Interviewer: What surface does the binder cover?

Designer: A largely hydrophobic stretch of beta strands and adjoining loops on an ATPase from Pseudomonadota, possibly just one domain of it. The binder is a helical miniprotein of 93 residues. All structures are predicted, and each outcome comes from comparing computed interfaces rather than from measurement.

Interviewer: The target sequence is: MEDESWNIYYYRDKDQVEVDFILENHSRKIIGIEVKASQTVFNQDFRGLRKLATLADKNWISGIVLYSGDKCLSFGDNLWAIPLSFLD

The starting binder is: MKSKEELYKEMLEILLIIDDALEEILKEKENLEKFKISPFLIEEKKKKNTEVTSEISKEENKEKYKELEYIKEVIEKRIFKLEYKLYKLEKKQ

Predicted starting complex, target first:
Amino acid sequence: MEDESWNIYYYRDKDQVEVDFILENHSRKIIGIEVKASQTVFNQDFRGLRKLATLADKNWISGIVLYSGDKCLSFGDNLWAIPLSFLD
Amino acid sequence: MKSKEELYKEMLEILLIIDDALEEILKEKENLEKFKISPFLIEEKKKKNTEVTSEISKEENKEKYKELEYIKEVIEKRIFKLEYKLYKLEKKQ
């Protein structure tokens, strides 16, 4: 009966905390996606995703930052850095 | 702490969920005309709605759609790579 419909929206904040894409399903579960043109990621690159996760609370599934580096990295709290390339 | 296998499994699980979500979103590809802000994101309701706005130009919408297609392609390829790595690790035991 219930399908896995997903909605997408964009988020920009006056405080310049951004998440490029936010995915929300019918059950109100939330995924955040950011794209960075950097070869290096730091904890501060997840600032927008962590803010989103706090707002989503129990509905948070995961967040990813797609970046120009070469390693898949875990930043905890279901946050991951994923290479845009496949040269691992 | 975590083994490489455990890390790959966790990442794969998340990427599979994201891939399924993107597939559903992209089924309506030329109808991505409505971008809504979830109530949980907007304590300032109108300002965010106005800025993200009900009307994106056809060109902006097309560009965002292309970004999503690219992201899905990246995720699909990463999933394939992880599945292969897990397969190889399981054969080693």

We begin with the binder mutations Met11→Trp, Leu22→Ala and Phe40→Trp. What happens?

Designer: Predicted binding is far weaker, so the start remains the working design. In helix 1, Ala22 loses leucine's contact with target Leu23, and Trp11 trades target Ile82 for Leu73. In helix 2, Trp40 trades target Leu55 for Arg28. Lost packing and awkward bulk could both contribute.

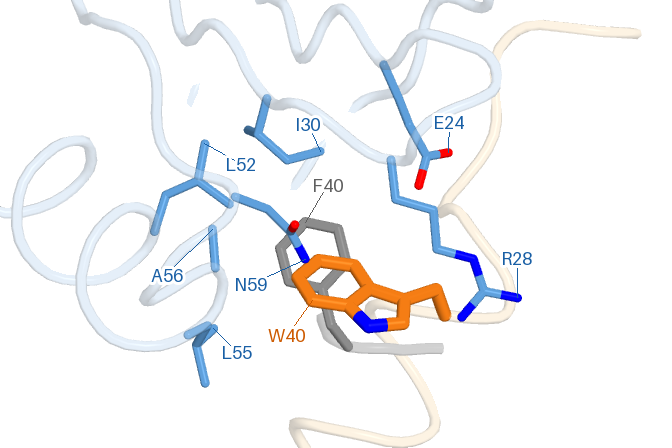
Phe40→Trp near target Arg28, Ile30 and Leu55, with the old side chain gray, the new one orange and target residues blue. Each close-up shows one of several predicted models, with close polar atoms joined by dashes; a bond that most other predictions lack is treated as absent in the text.

Interviewer: What about Met11→Asn, Glu24→Asn and Lys45→Ala?

Designer: They are predicted to stabilize the complex, and all three enter the working design. Glu24 only rested against target Trp6, whereas Asn24 hydrogen-bonds to its backbone, a plausible benefit of an amide beside a strand. Asn11 keeps only target Trp80 of methionine's partners, and Ala45 grazes target Tyr11 and Leu55.

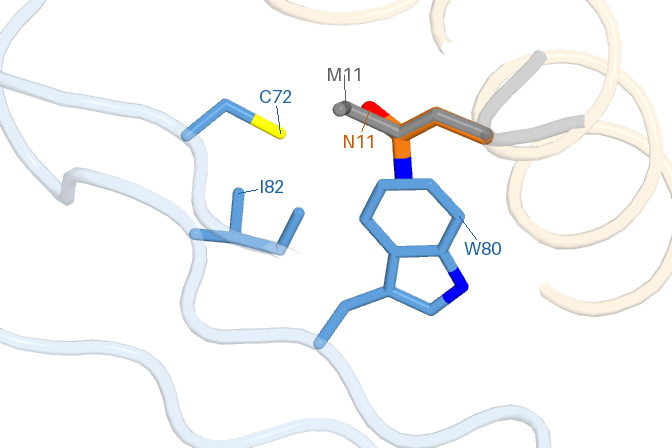
Met11→Asn near target Cys72, Trp80 and Ile82.

Interviewer: And Glu28→Lys, Glu63→Lys and Arg78→Leu?

Designer: Predicted binding is stronger, and this becomes the working design. Loop residue 28, previously unengaged, now hydrogen-bonds to target Ser5 and the Trp6 backbone. In helix 3, Leu78 gives up arginine's contacts, including a salt bridge to target Asp88, to lie against target Phe86, a natural partner for a nonpolar side chain. Either change may help, while Lys63 makes no steady contact.

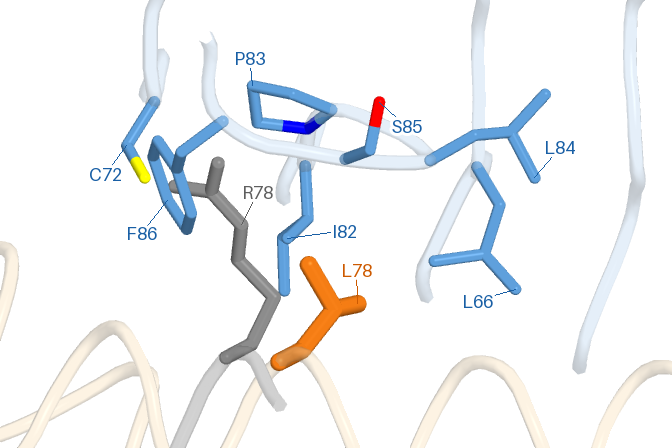
Arg78→Leu near target Ile82, Pro83 and Phe86.

Interviewer: How do Leu15→Phe, Ile37→Val and Glu44→Arg fare?

Designer: They are far inferior by the score. The variant cannot be placed reliably, so its contacts are unknown. The mutations may disturb the packing of Leu15 on target Ile82, Ile37 on target Tyr10 and Tyr11, or Glu44 on target Leu55.

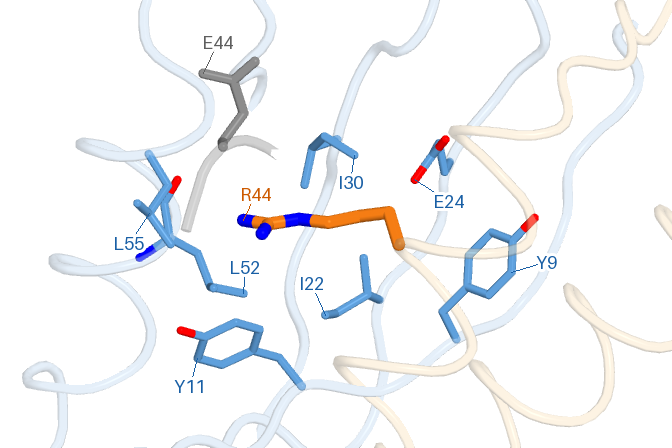
Glu44→Arg, laid onto the working design's pose, near target Tyr11, Glu24 and Leu55.

Interviewer: What follows from Phe35→Leu, Thr53→Ala and Ile56→Leu?

Designer: Predicted binding is about the same, so these loop mutations are not kept. Leu35 holds target Ile8 and Tyr10 but lets go of Tyr9 and Phe21. Ala53 preserves the backbone hydrogen bond with target Arg12, which needs no threonine side chain, and Leu56 still meets target Tyr10.

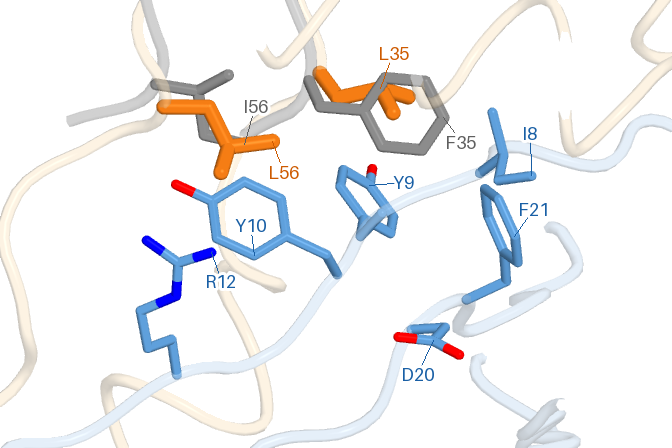
Phe35→Leu and Ile56→Leu near target Ile8, Tyr10 and Phe21.

Interviewer: Take Ile18→Leu, Ala21→Glu and Leu78→Met.

Designer: That set is predicted to destabilize the complex greatly. Ile18 touches target Leu23, Ile31, Ile33 and Ile64, while the differently branched leucine misses Ile31 and Ile64. Glu21 brings a charge against target Trp6, and Met78 leaves target Phe86 for Leu66, Ile82 and Leu84. Helix 1 may be seated less well.

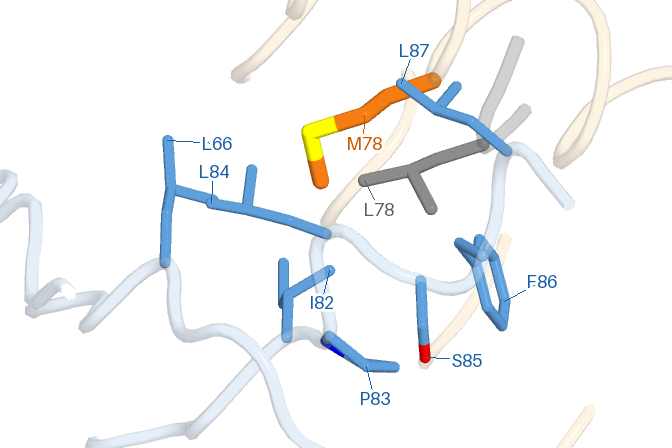
Leu78→Met near target Leu66, Ile82, Leu84 and Phe86.

Interviewer: What about Lys2→Trp, Phe35→Leu and Leu68→Ile?

Designer: By the score little changes, and the working design stays. Trp2, near the binder's N-terminus, adds a hydrogen bond to target Ser74 and packing on Trp80, without net benefit. Leu35 again covers less than phenylalanine, and Ile68 in helix 3 retains target Ile8 and Phe21.

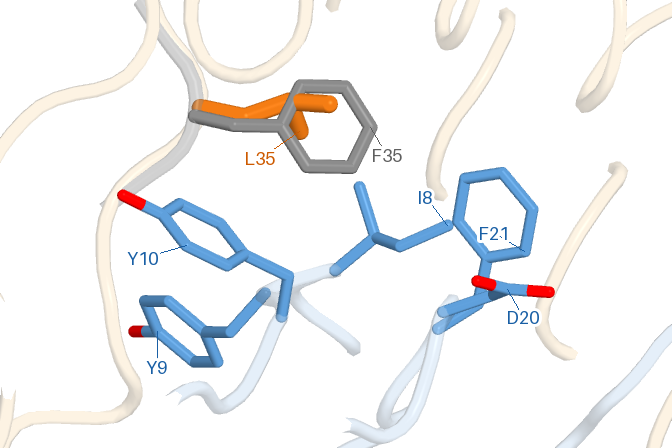
Phe35→Leu near target Ile8, Tyr9, Tyr10 and Phe21.

Interviewer: This round has Leu15→Gln, Leu22→Gln and Ile25→Gln.

Designer: Predicted binding is much weaker, with no dependable placement of the binder. Beforehand, Leu15 meets target Ile82, Leu22 brushes target Leu23, and Ile25 covers target Trp6, Asn7 and Ile8. Polar amides probably suit this greasy face of helix 1 poorly.

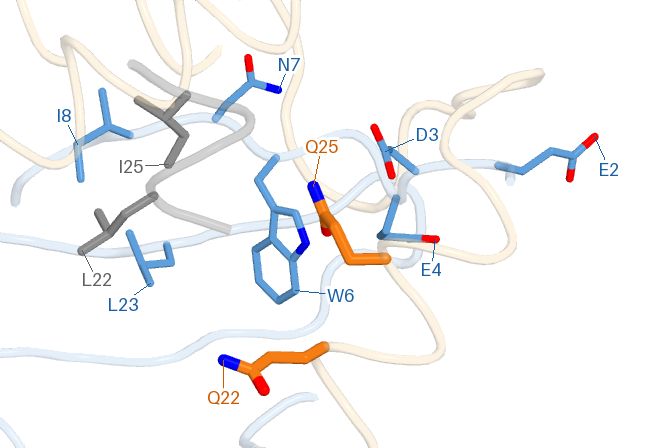
Ile25→Gln and Leu22→Gln, laid onto the working design's pose, near target Trp6, Ile8 and Leu23.

Interviewer: And Phe40→Pro, Ala45→Ser and Ile56→Lys?

Designer: A large destabilization is predicted. Phe40 spans target Arg28, Ile30, Ala56 and Asn59, whereas proline touches only target Tyr9. Lys56 loses target Tyr10, and Ser45 has no lasting partner. Removing two large hydrophobic side chains is a likely cause.

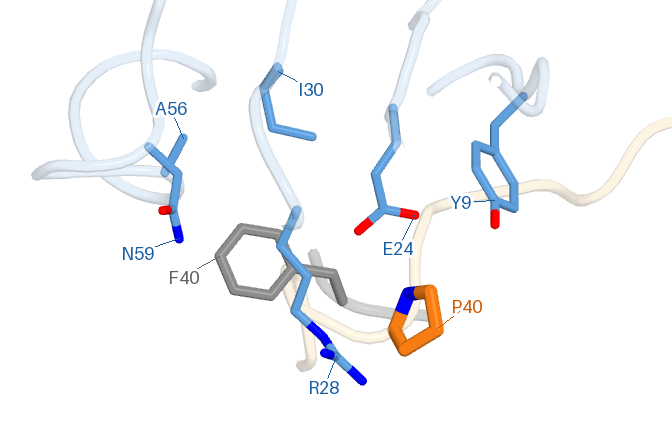
Phe40→Pro near target Tyr9, Arg28, Ile30 and Ala56.

Interviewer: What do Asn31→Lys, Lys64→Met and Lys85→Leu do?

Designer: They leave predicted binding essentially level and are set aside. In helix 3, Met64 loses lysine's salt bridge and hydrogen bond with target Asp20 but gains target Phe21, perhaps an even trade. Leu85 lies on target Phe86 as lysine did, and loop residue 31 remains unengaged.

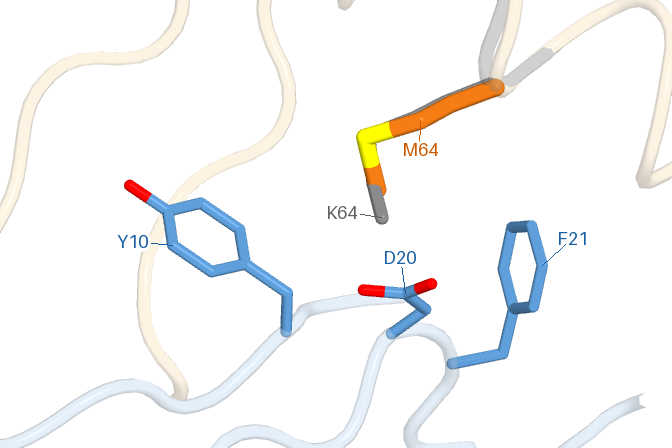
Lys64→Met near target Tyr10, Asp20 and Phe21.

Interviewer: How about Asn11→Val, Ile37→Phe and Val74→Asn?

Designer: That variant is inferior by the score. Val11 keeps the same partners, and Asn74 sets a polar group against target Leu84. Phe37 additionally reaches target Arg12, but the binder's neighboring Ser38 loses its backbone hydrogen bond with target Tyr10, suggesting that the loop shifts.

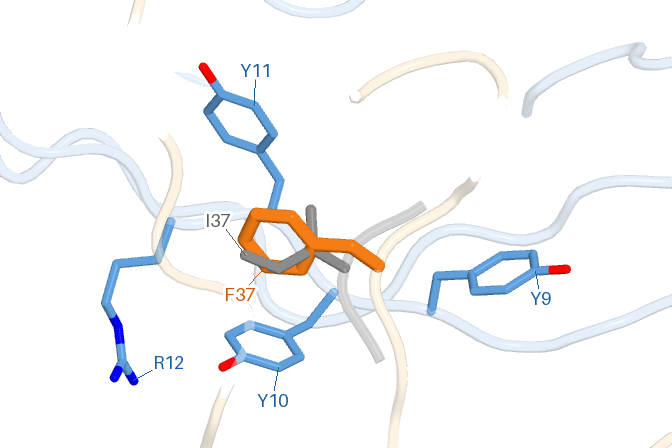
Ile37→Phe near target Tyr10, Tyr11 and Arg12.

Interviewer: Then Leu41→Ile, Val52→Leu and Leu82→Phe?

Designer: The score shows no real difference, so none is adopted. Ile41 in helix 2 swaps target Ile22 for Ile30 and Leu55. Binder Leu52 adds target Asp13, and Phe82 adds target Cys72 and Ile82. Losses elsewhere, including binder Leu15 on target Ile82, may cancel those gains.

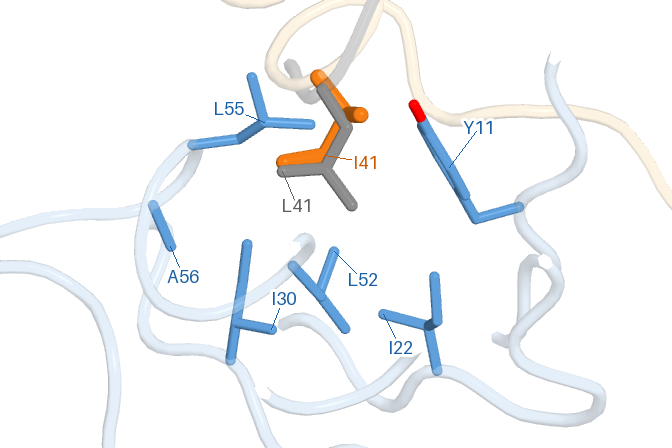
Leu41→Ile near target Tyr11, Ile22, Ile30 and Leu55.

Interviewer: What comes of Glu10→Gly, Phe35→Ala and Pro39→Met?

Designer: Weaker binding is predicted. Ala35 loses all the ring's contacts, so it may be too short where leucine suffices. It cannot take sole blame, since Gly10 scarcely reaches target Trp80 and Met39 loses proline's contact with target Tyr9.

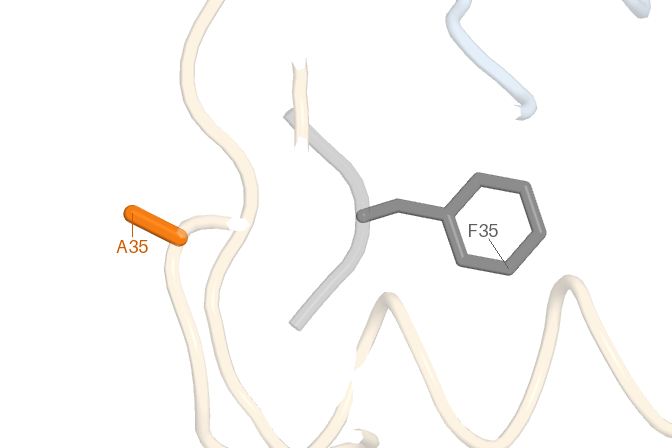
Phe35→Ala, with the old binder laid onto the new pose.

Interviewer: Consider Ala21→Val, Ser38→Arg and Tyr70→Phe.

Designer: Together they are far inferior by the score. Arg38 keeps the backbone pairing with target Tyr10 but lacks serine's hydrogen bond to target Glu24. Val21 adds target Leu23 while helix 1 loses contacts near its start, possibly because extra bulk moves it. Phe70 loses a marginal contact with target Leu84.

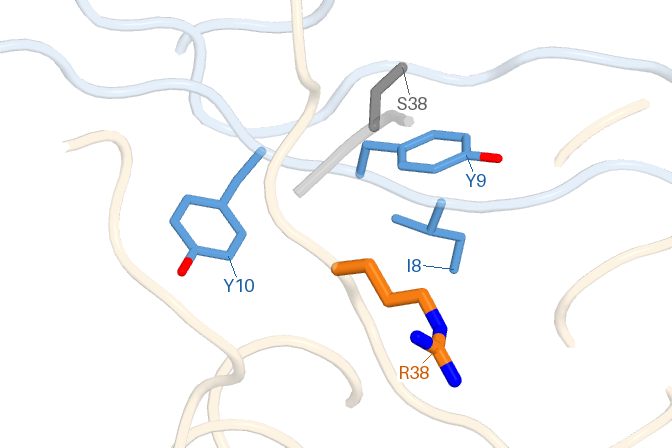
Ser38→Arg near target Ile8, Tyr9 and Tyr10, with the old binder laid onto the new pose.

Interviewer: And Asn11→Leu, Lys29→Arg and Ile37→Val?

Designer: They are predicted to destabilize the complex. Leu11 adds target Trp80, Val37 keeps isoleucine's partners, and Arg29 stays out of contact, which does little to explain the result. Nearby losses might matter: binder Ile14 leaves target Ile31, and binder Leu15 leaves target Ile82.

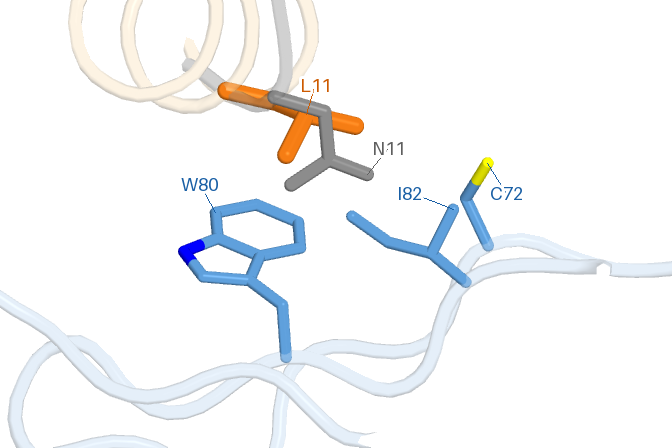
Asn11→Leu near target Cys72, Trp80 and Ile82.

Interviewer: What about Leu41→Trp, Thr50→Arg and Lys81→Asn?

Designer: Predicted binding weakens. Trp41 exchanges target Ile22 for Leu55 and may be too large for the site. Loop residue Arg50 forms a salt bridge with target Asp13 but also approaches target Lys51, where repulsion could offset it. Asn81 still touches target Phe86.

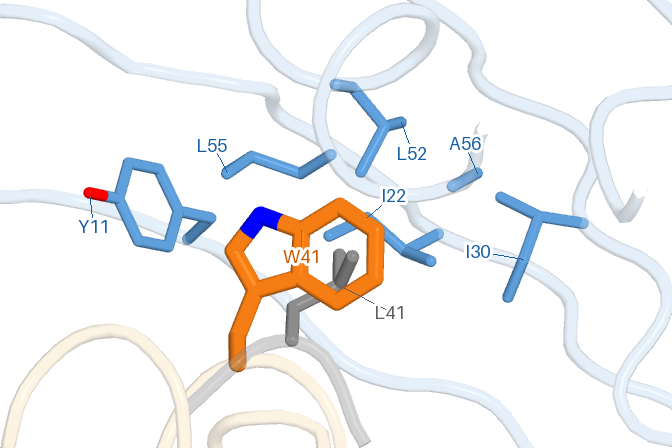
Leu41→Trp near target Tyr11, Ile22, Leu52 and Leu55.

Interviewer: This round brings Ile37→Pro, Ile75→Tyr and Lys85→Arg.

Designer: The complex is predicted to be much less stable. Pro37 loses target Tyr11, and its rigid ring may distort the loop running along that strand. In helix 3, Tyr75 settles against target Leu66, while Arg85 only skims target Phe86, where lysine lay closely.

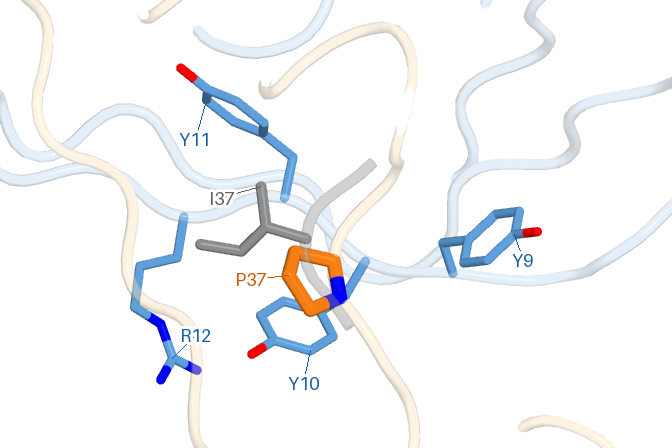
Ile37→Pro near target Tyr9, Tyr10 and Tyr11.

Interviewer: How do Ala45→Met, Lys48→Leu and Thr50→Asp compare?

Designer: They are greatly inferior by the score, and no reliable pose emerges. Ala45 and Lys48 in helix 2 make only glancing contacts, which explain little. Thr50 rests on target Asp13, so an aspartate there might be repelled.

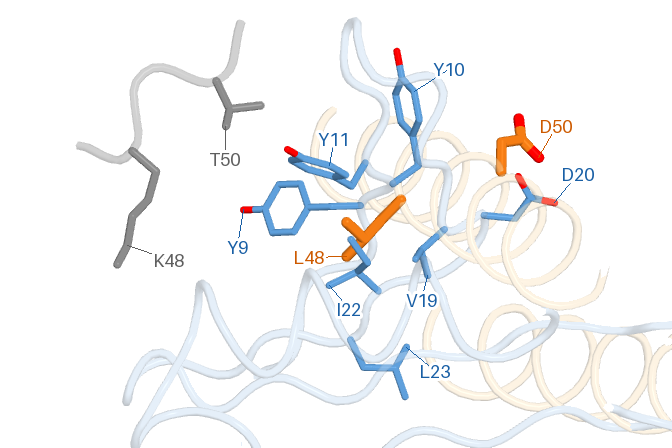
Lys48→Leu and Thr50→Asp, laid onto the working design's pose, with target Tyr10, Tyr11 and Asp20.

Interviewer: And Ser38→Asp, Glu55→Asp and Leu68→Ala?

Designer: Predicted binding is weaker. Asp38 puts a negative charge beside target Glu24, serine's former hydrogen-bond partner, and loses the backbone pairing with target Tyr10. Ala68 hardly reaches target Ile8 and Phe21, and Asp55 loses a faint contact with target Tyr10. Repulsion and lost packing are both plausible causes.

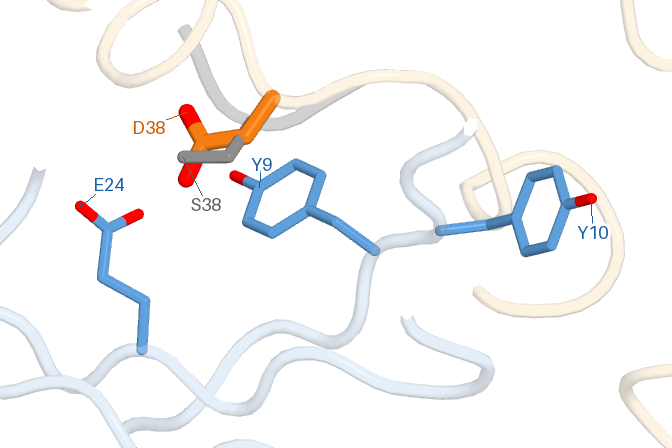
Ser38→Asp near target Tyr9, Tyr10 and Glu24.

Interviewer: Which design is best overall?

Designer: The one from the third round, carrying Met11→Asn, Glu24→Asn, Glu28→Lys, Lys45→Ala, Glu63→Lys and Arg78→Leu. It is superior to the start by the score, and its interface is confidently predicted. Its sequence is: MKSKEELYKENLEILLIIDDALENILKKKENLEKFKISPFLIEEAKKKNTEVTSEISKEENKKKYKELEYIKEVIEKLIFKLEYKLYKLEKKQ

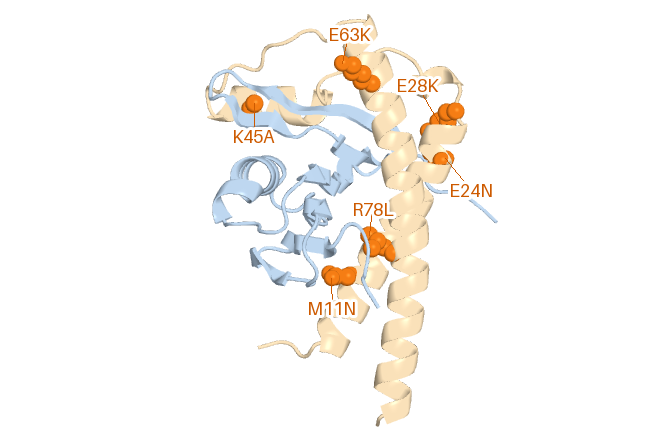
The whole final complex, with the target pale blue, the binder pale orange and side chains that differ from the start as orange spheres.

Interviewer: So what does this target want from a binder?

Designer: Mutations come in groups here, so lessons about single positions are inferences. The predictions favor hydrophobic coverage of the strands, with binder Leu15, Ile18 and Ile25 in helix 1 and Phe40 in helix 2. Position 35 accepts phenylalanine or leucine, and positions 41 and 68 accept leucine or isoleucine. Binder Leu78 appears to suit target Phe86.

They also favor specific polar residues: binder Asn24 and Lys28 bonding to the backbone of target Trp6, and asparagine over the hydrophobic residues tried at binder position 11. In the loop along target Tyr10, they favor keeping binder Ile37 and the small, uncharged Ser38, which hydrogen-bonds to target Glu24.

The predictions disfavor sets that put glutamines across helix 1's hydrophobic face, alanine at binder position 35 or 68, proline at 37 or 40, tryptophan at 40 or 41, or either charge at 38.